# Minibinder substitutions against a hemerythrin HHE domain protein

The target is a hemerythrin HHE cation binding domain-containing protein from Actinomycetota.

Target sequence: MGEGRTLIMVHKHLRQELRQIRDAVDEVAAGRRPAEDARSLISHMTIRQNYWTLGGFCASYCRVLTLHHSLEDQVFPGLAGHEPALGPVIEKLSREHEVIADVITGLDTALTRLLSDETGFDDVRDQVALLDRLLTSHLDYEESQLVEPLGRLGY

Starting binder sequence: DSRERLVRFLRELVDAAREAIEDILRYAREAPIPPSPEEIEAAIENVLEALLYQLRYALQIFEREERRQ

Folding the sequences together gives this model.
């Protein structure tokens, strides 16, 4: 039972960080960051925070997420060894990790473009929205299928 | 075995930390308005804390696997 709850807690942290990224993207898109006047020091700091923070948050999040999925790819096959009925579930989760890795690559490309070309923000917004949909569905499915088996197996 | 997988995970953790720091430094260097040193330090601390959270999770998993053996 404790290991299934540990999975939920780790996923809660991943969900919370993704929400922070979504909020940052939404603030940039909505223009809630102060429009700069040429003489506003506060406006300059806010703009700098937006560009650098968004890049830093997204890149760091993607590294953490990649490591998290690598850990699962090392652990979950053992579950199928104990409960063969989980084989198809674990196969599906592994393939979803690959799809998410592709989205992470696309997001990194969009962030790199954004540093040199502010019109790239639409691509960043699109990739974050795609990541949010895919990861949310992935985490929901993983929890629905693995929390009870993890508890039974003492994970 | 669990110890071999833990060692592999630790190597991946070190690589992720190195790459995350390199990413942060790249964004700091290439940003239109460069961040302050304090902002860079905070970003590094944040990602290292997140990576350590994954390590704690991994240690709990592998310790439990060893007890089951």
């Amino acid at each position: 039972m404790g290991e299934g709850r540990t999975l939920i807690m780790v996923h809660k942290h991943l969900r919370q960080e993704l929400r922070q990224i979504r909020d940052a993207v939404d603030e940039v898109a909505a223009g809630r960051r102060p429009a700069e006047d040429a003489r506003s020091l506060i406006s300059h700091m806010t703009i700098r925070q937006n560009y650098w923070t968004l890049g830093g948050f997204c890149a760091s999040y993607c590294r953490v997420l990649t490591l998290h999925h690598s850990l699962e790819d090392q652990v979950f096959p053992g579950l199928a060894g104990h409960e063969p009925a989980l084989g198809p579930v674990i196969e599906k989760l592994s393939r979803e990790h690959e799809v998410i890795a592709d989205v992470i690559t696309g997001l990194d490309t969009a962030l790199t473009r954004l540093l040199s070309d502010e019109t790239g923000f639409d691509d960043v917004r699109d990739q974050v929205a795609l990541l949010d949909r895919l990861l949310t569905s992935h985490l929901d499915y993983e929890e629905s299928q693995l929390v009870e088996p993890l508890g039974r197996l003492g994970y | 075995d669990s110890r071999e997988r833990l060692v592999r995970f630790l190597r991946e953790l070190v690589d992720a930390a190195r790459e995350a720091i390199e990413d942060i430094l790249r964004y700091a260097r290439e940003a239109p308005i460069p961040p302050s040193p304090e902002e860079i330090e905070a970003a590094i601390e944040n990602v290292l804390e997140a990576l350590l959270y994954q390590l704690r999770y991994a240690l709990q998993i592998f310790e439990r696997e060893e007890r089951r053996q």

All structures and binding outcomes here are computed predictions, not measurements.

## 1. F9→W and E39→H

Predicted affinity is essentially unchanged, so the starting design remains the current lead. In binder helix 1, W9 keeps the phenylalanine's packing against target L67 and L71 and adds a hydrogen bond to the L67 backbone. This nonpolar patch appears to accept a larger ring. Position 39 in helix 2 gives up only a marginal contact with target W52.

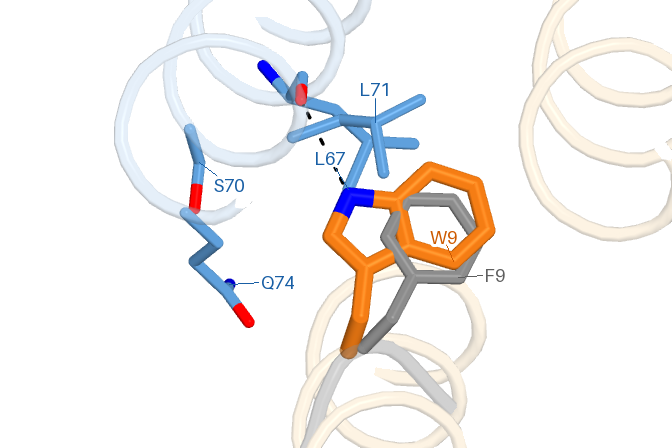
F9→W beside target L67, S70, L71 and Q74, with the old side chain gray, the new one orange and target residues blue. Only one of the repeated predictions is pictured each time, with dashes for its possible hydrogen bonds; the text counts only contacts that most of the models share.

## 2. Y27→N and A31→V

This variant has lower predicted affinity. In helix 1, Y27 covers target G55, A59 and L111, whereas the small, polar asparagine only grazes G55 and G56. Loop position 31 loses its faint contact with target W52 and L115. Reduced nonpolar coverage is a plausible cause, though either substitution could contribute.

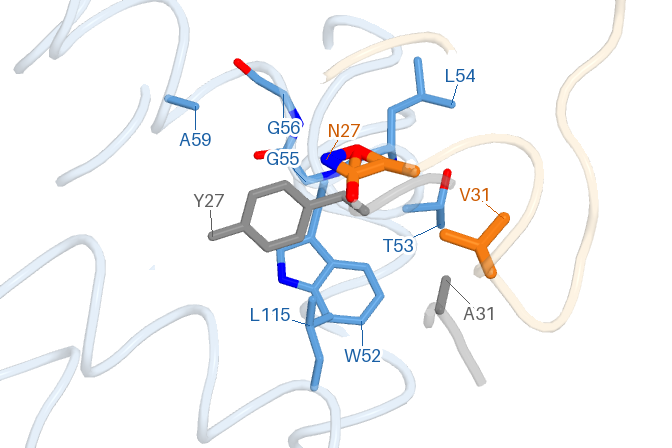
Y27→N and A31→V near target W52, G55, G56, A59 and L115.

## 3. L13→E and A31→D

Predicted affinity is far lower, and the model cannot place the binder reliably. In the current lead, L13 of helix 1 rests on target L67, and loop residue A31 lies near target W52 and L115. Both substitutions would put carboxylates beside hydrophobic groups, where shedding water is probably costly.

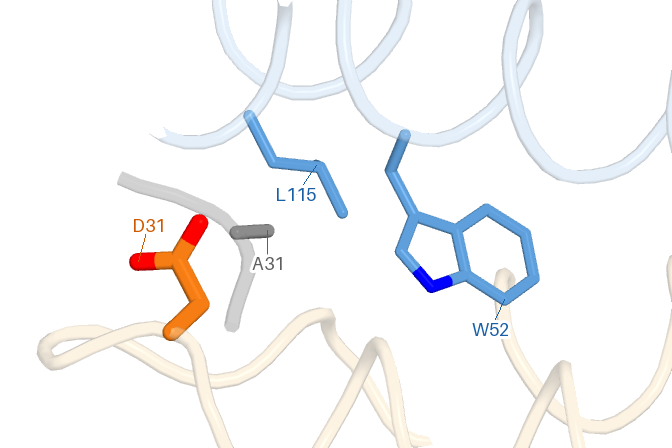
A31→D near target W52 and L115, with the variant laid onto the earlier design's pose.

## 4. F9→E and I61→H

The pair gives much lower predicted affinity. E9 leaves target L67 and L71 for Q74, and nearby hydrogen bonds from binder R5 and E12 disappear. In helix 2, H61 retains the isoleucine's contacts with target V75 and Y155 and hydrogen-bonds to E3. Uncovering the leucines may matter most, but both positions become more polar.

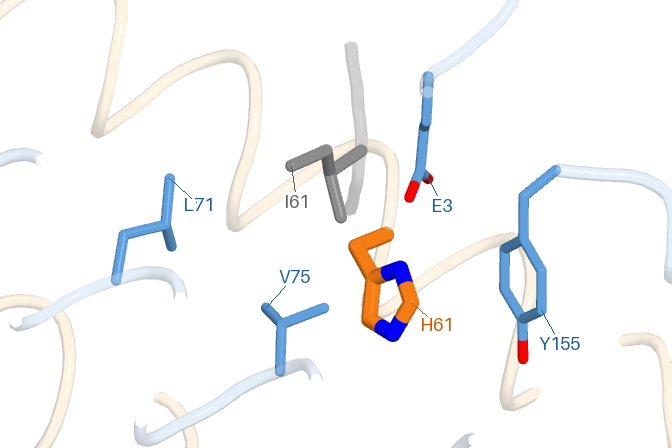
I61→H among target E3, L71, V75 and Y155.

## 5. Y53→F and R68→K

These conservative helix 2 substitutions leave predicted affinity about level, and neither is kept. F53 sits against target V10 and H13 as tyrosine does, suggesting the hydroxyl is dispensable. K68 preserves the hydrogen bond to the target L153 backbone, while its packing shifts from L153 to G154.

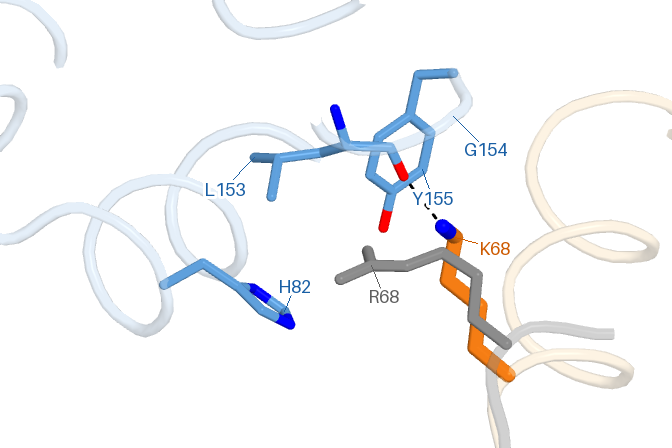
R68→K near target H82, L153, G154 and Y155.

## 6. Y27→S and L51→Y

Affinity is predicted to be lower. Serine touches target W52 but abandons the G55, A59 and L111 surface that Y27 covers. In helix 2, Y51 keeps the leucine's contact with target V64 and also reaches L67. The result fits a need for nonpolar bulk at binder position 27, although the added bulk at 51 could also be unfavorable.

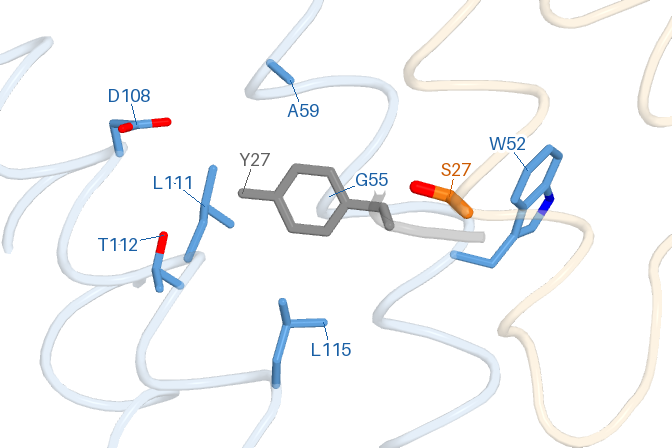
Y27→S near target W52, G55, A59, L111 and L115.

## 7. I33→R and Q54→N

Predicted affinity comes out lower. Loop position 33 trades packing on target R48 for a hydrogen bond from its own backbone to target Q49. In helix 2, N54 still touches and hydrogen-bonds to target H68. A positive charge near R48 or the shorter amide could be responsible, but the contacts do not settle it.

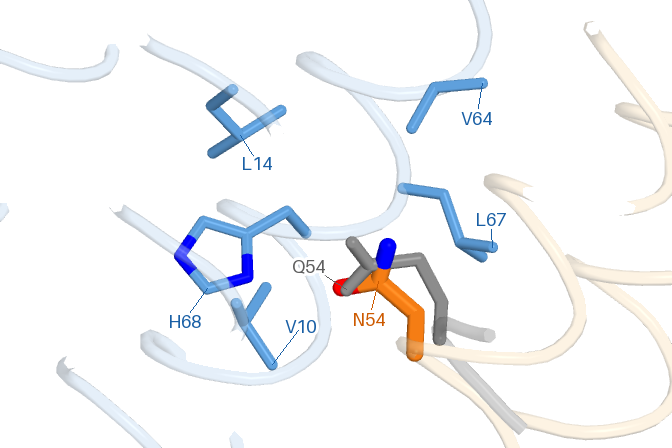
Q54→N with target V10, L14, V64, L67 and H68.

## 8. I33→D and I40→A

There is no clear change in predicted affinity, and the current lead stays. D33 lies against target Q49 instead of R48, while position 40 in helix 2 only skims target W52 with either side chain. Neither isoleucine appears essential.

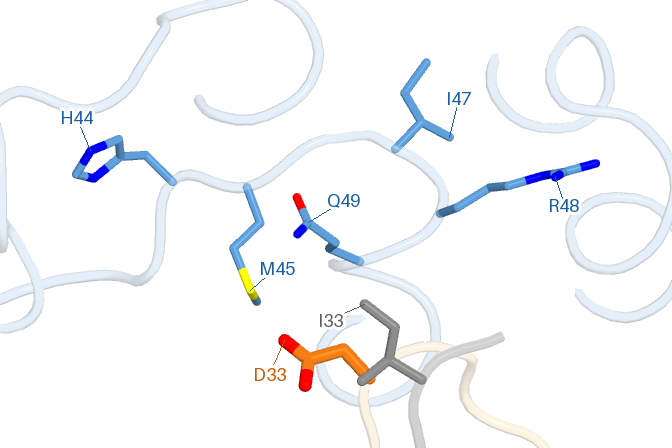
I33→D near target I47, R48 and Q49.

## 9. A58→Y and R64→H

Predicted affinity holds steady, so the pair is not adopted. In helix 2, Y58 extends the alanine's contact with target L71 to V75, while binder F62 loses L71. H64 gives up the arginine's salt bridge to target E3 but still touches Y155, and its hydrogen bond moves from the Y155 backbone to that of L153. Gains and losses may cancel.

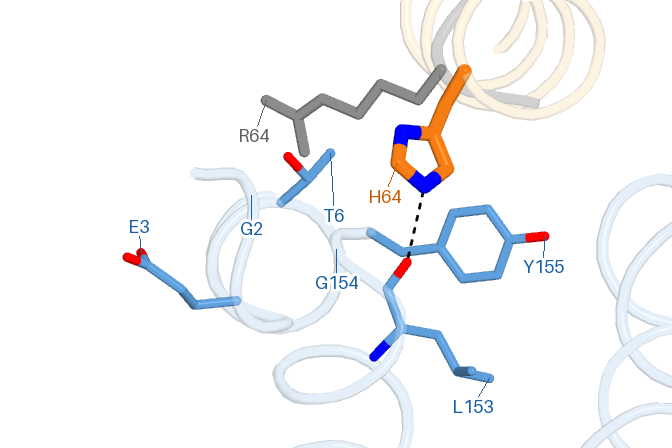
R64→H near target E3, L153, G154 and Y155.

## 10. A31→V and R64→P

The model predicts lower affinity. V31 remains as peripheral to target W52 and L115 as alanine is. P64 loses the contacts with target E3 and Y155, and neighboring binder E65 also releases Y155. Proline lacks a backbone NH and probably distorts the end of helix 2, though its effect is not isolated.

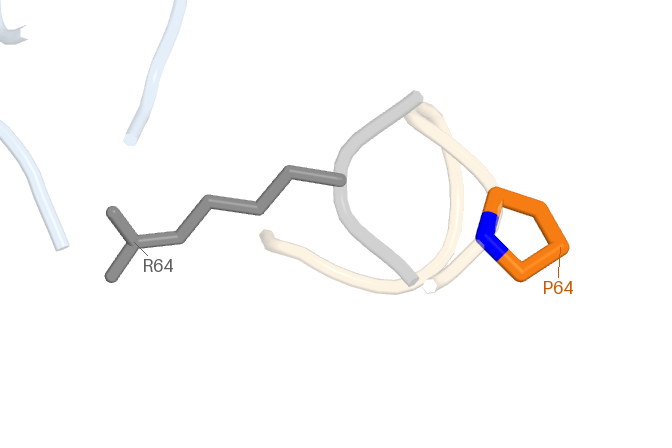
R64→P with the old binder laid onto the new pose and no target residue close enough to draw.

## 11. I33→V and A43→Q

Predicted affinity is higher, and this variant becomes the current lead. In helix 2, A43 reaches only target W52, whereas the longer glutamine also lies against G56 and F57. V33 touches target Q49 instead of R48. Binder Y27 gains a backbone hydrogen bond to W52, and A31 and I40 close against that residue. A snugger fit around the tryptophan may explain the pair's gain.

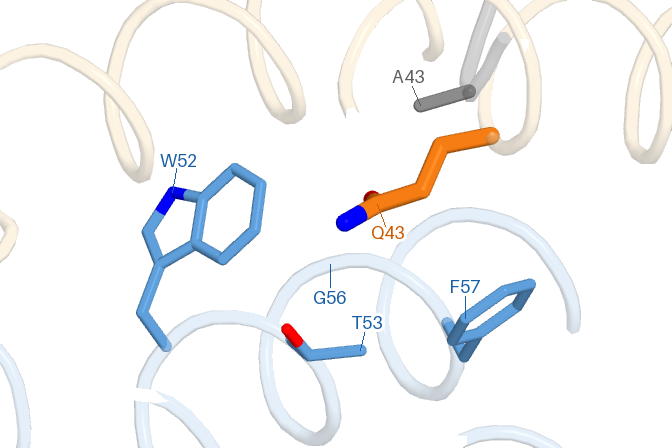
A43→Q with target W52, T53, G56 and F57.

## 12. A16→D and Y53→H

Predicted affinity is much lower than the current lead's. In helix 1, A16 hardly reaches target R63, and D16 sits loosely near R63 and L67 without a salt bridge. H53 keeps the tyrosine's contact with target H13 and adds a hydrogen bond. These contacts explain little, although an unpaired charge near L67 could be costly.

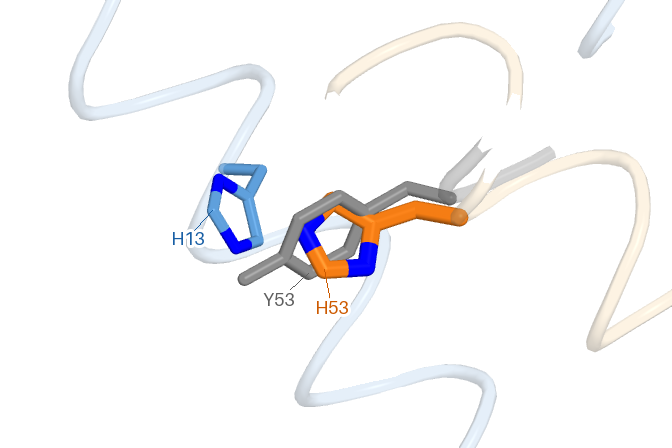
Y53→H beside target H13.

## 13. P34→S and R64→N

Predicted affinity is comparable, and the current lead is retained. Loop position 34 stays at the fringe of target Q49. N64 replaces the salt bridge to target E3 with packing and a backbone hydrogen bond at target G154. As in variant 9, the salt bridge seems replaceable.

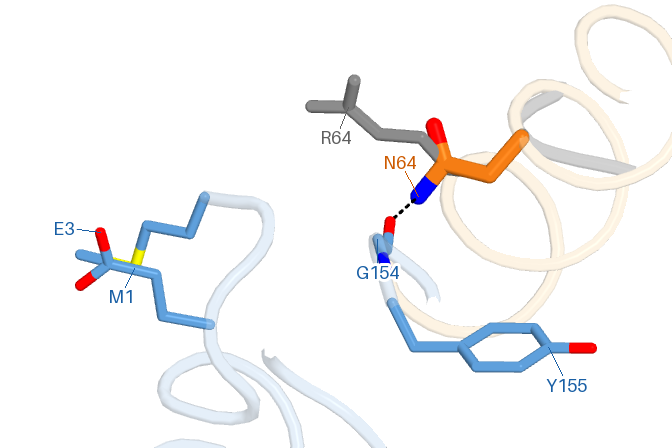
R64→N near target M1, E3, G154 and Y155.

## 14. L13→I and R64→E

This combination has far lower predicted affinity. I13 still contacts target L67, while E64 loses the salt bridge to target E3 and rests on G154. Since neutral histidine and asparagine are tolerated at 64, repulsion from E3 or the target's C-terminus is a reasonable suspect. The β-branched isoleucine may also suit helix 1 less well than leucine.

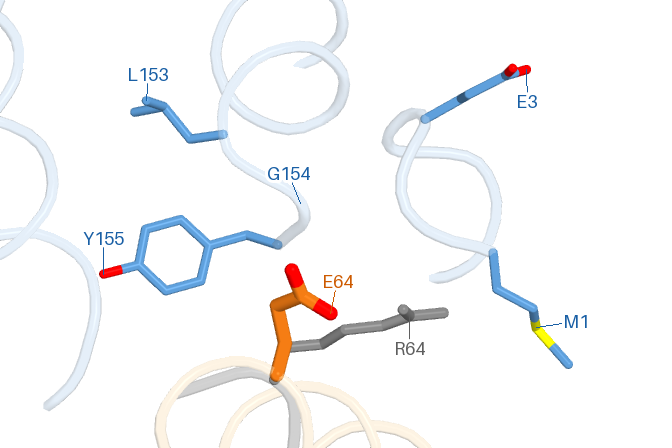
R64→E near target M1, E3, L153, G154 and Y155.

## 15. D23→A and F62→L

The predicted affinity is lower. In helix 1, alanine removes the salt bridge from D23 to target R63 and most of the contact with A59. In helix 2, leucine fails to maintain the packing of F62 on target L71. Either the lost charge pair or the lost ring could account for the decline.

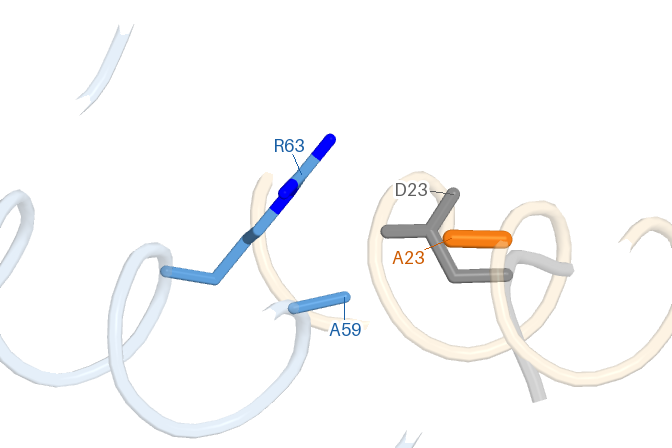
D23→A beside target A59 and R63.

## 16. L51→K and Q54→T

Much lower affinity is predicted, with no dependable binding arrangement. In the current lead, L51 meets target V64, while Q54 touches target L67 and hydrogen-bonds to H68. Lysine would bring charge into this largely nonpolar center, and threonine may be too short to reach the histidine.

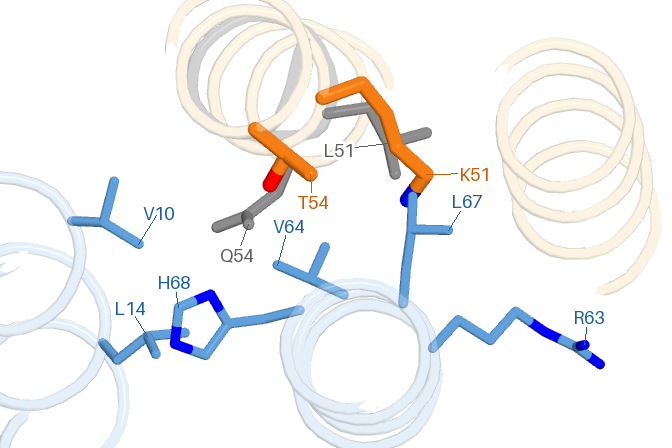
L51→K and Q54→T near target V10, R63, V64, L67 and H68.

## 17. Y53→I and Q60→F

The variant has higher predicted affinity and takes over as the current lead. In helix 2, I53 contacts target V10 and H13, where Y53 in the previous lead touches only H13. F60 exchanges the glutamine's hydrogen bond to target T6 for packing against both T6 and Y155. Broader nonpolar contact probably helps, though neither substitution can be credited alone.

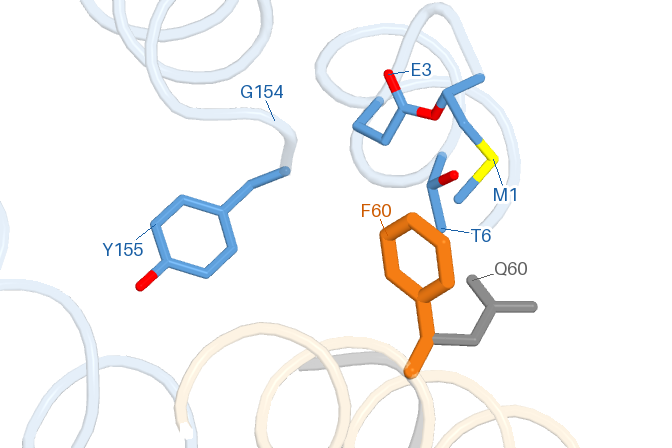
Q60→F near target E3, T6, G154 and Y155.

## 18. Y27→L and R68→N

Predicted affinity barely moves, so the current lead stands. L27 keeps the tyrosine's contacts with target G55 and L115 but loses W52 and G56. Set against the asparagine and serine variants, this suggests that a sizable hydrophobic group suffices. N68 loses the hydrogen bond and close packing at target L153, which appear dispensable.

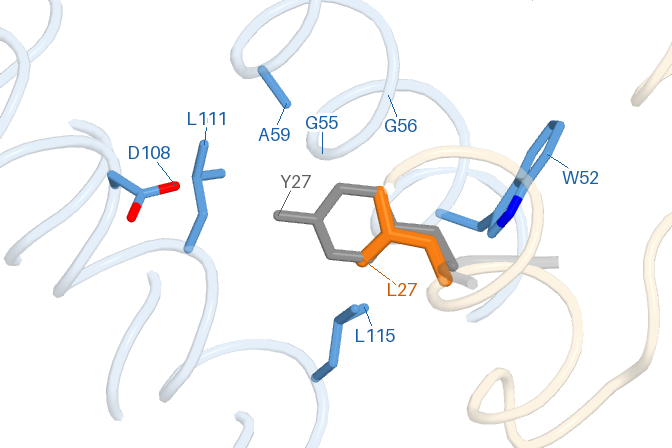
Y27→L near target W52, G55, G56 and L115.

## Final design

The best design is variant 17, carrying I33→V, A43→Q, Y53→I and Q60→F. Its predicted affinity is higher than the starting design's, and its interface is modelled with confidence.

Final binder sequence: DSRERLVRFLRELVDAAREAIEDILRYAREAPVPPSPEEIEAQIENVLEALLIQLRYALFIFEREERRQ

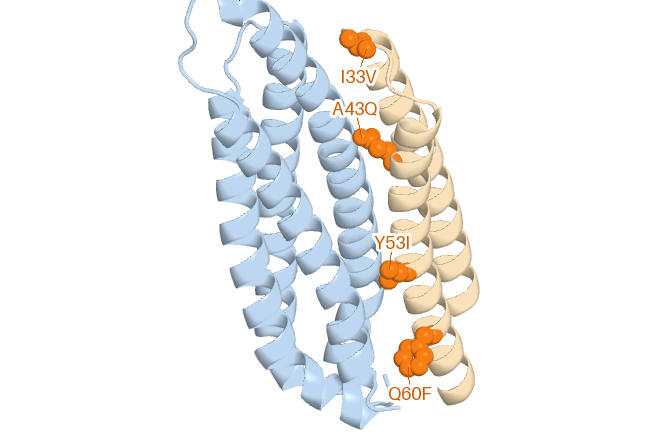
The final complex, with the target pale blue, the binder pale orange and side chains that differ from the start as orange spheres.

## What the predictions favor

Because substitutions come in pairs, preferences at single positions are inferences. The predictions favor a hydrophobic center, with binder F9, L13, L51, Y57 and F62 covering target V64, L67, L71 and V75. They also favor nonpolar residues at binder 53, 60 and 61, facing target T6, V10, H13 and Y155. Around target W52 and G55, the preferred binder residues are glutamine at 43 and tyrosine or leucine at 27.

The polar contacts best retained are binder D23 with target R63 and binder Q54 with target H68. Binder positions 34, 39, 40 and 68 look permissive, and 64 accepts arginine, histidine or asparagine.

The predictions argue against new charges at binder 9, 13, 16 and 51, small polar residues at 27, shorter side chains at 54, and proline or glutamate at 64.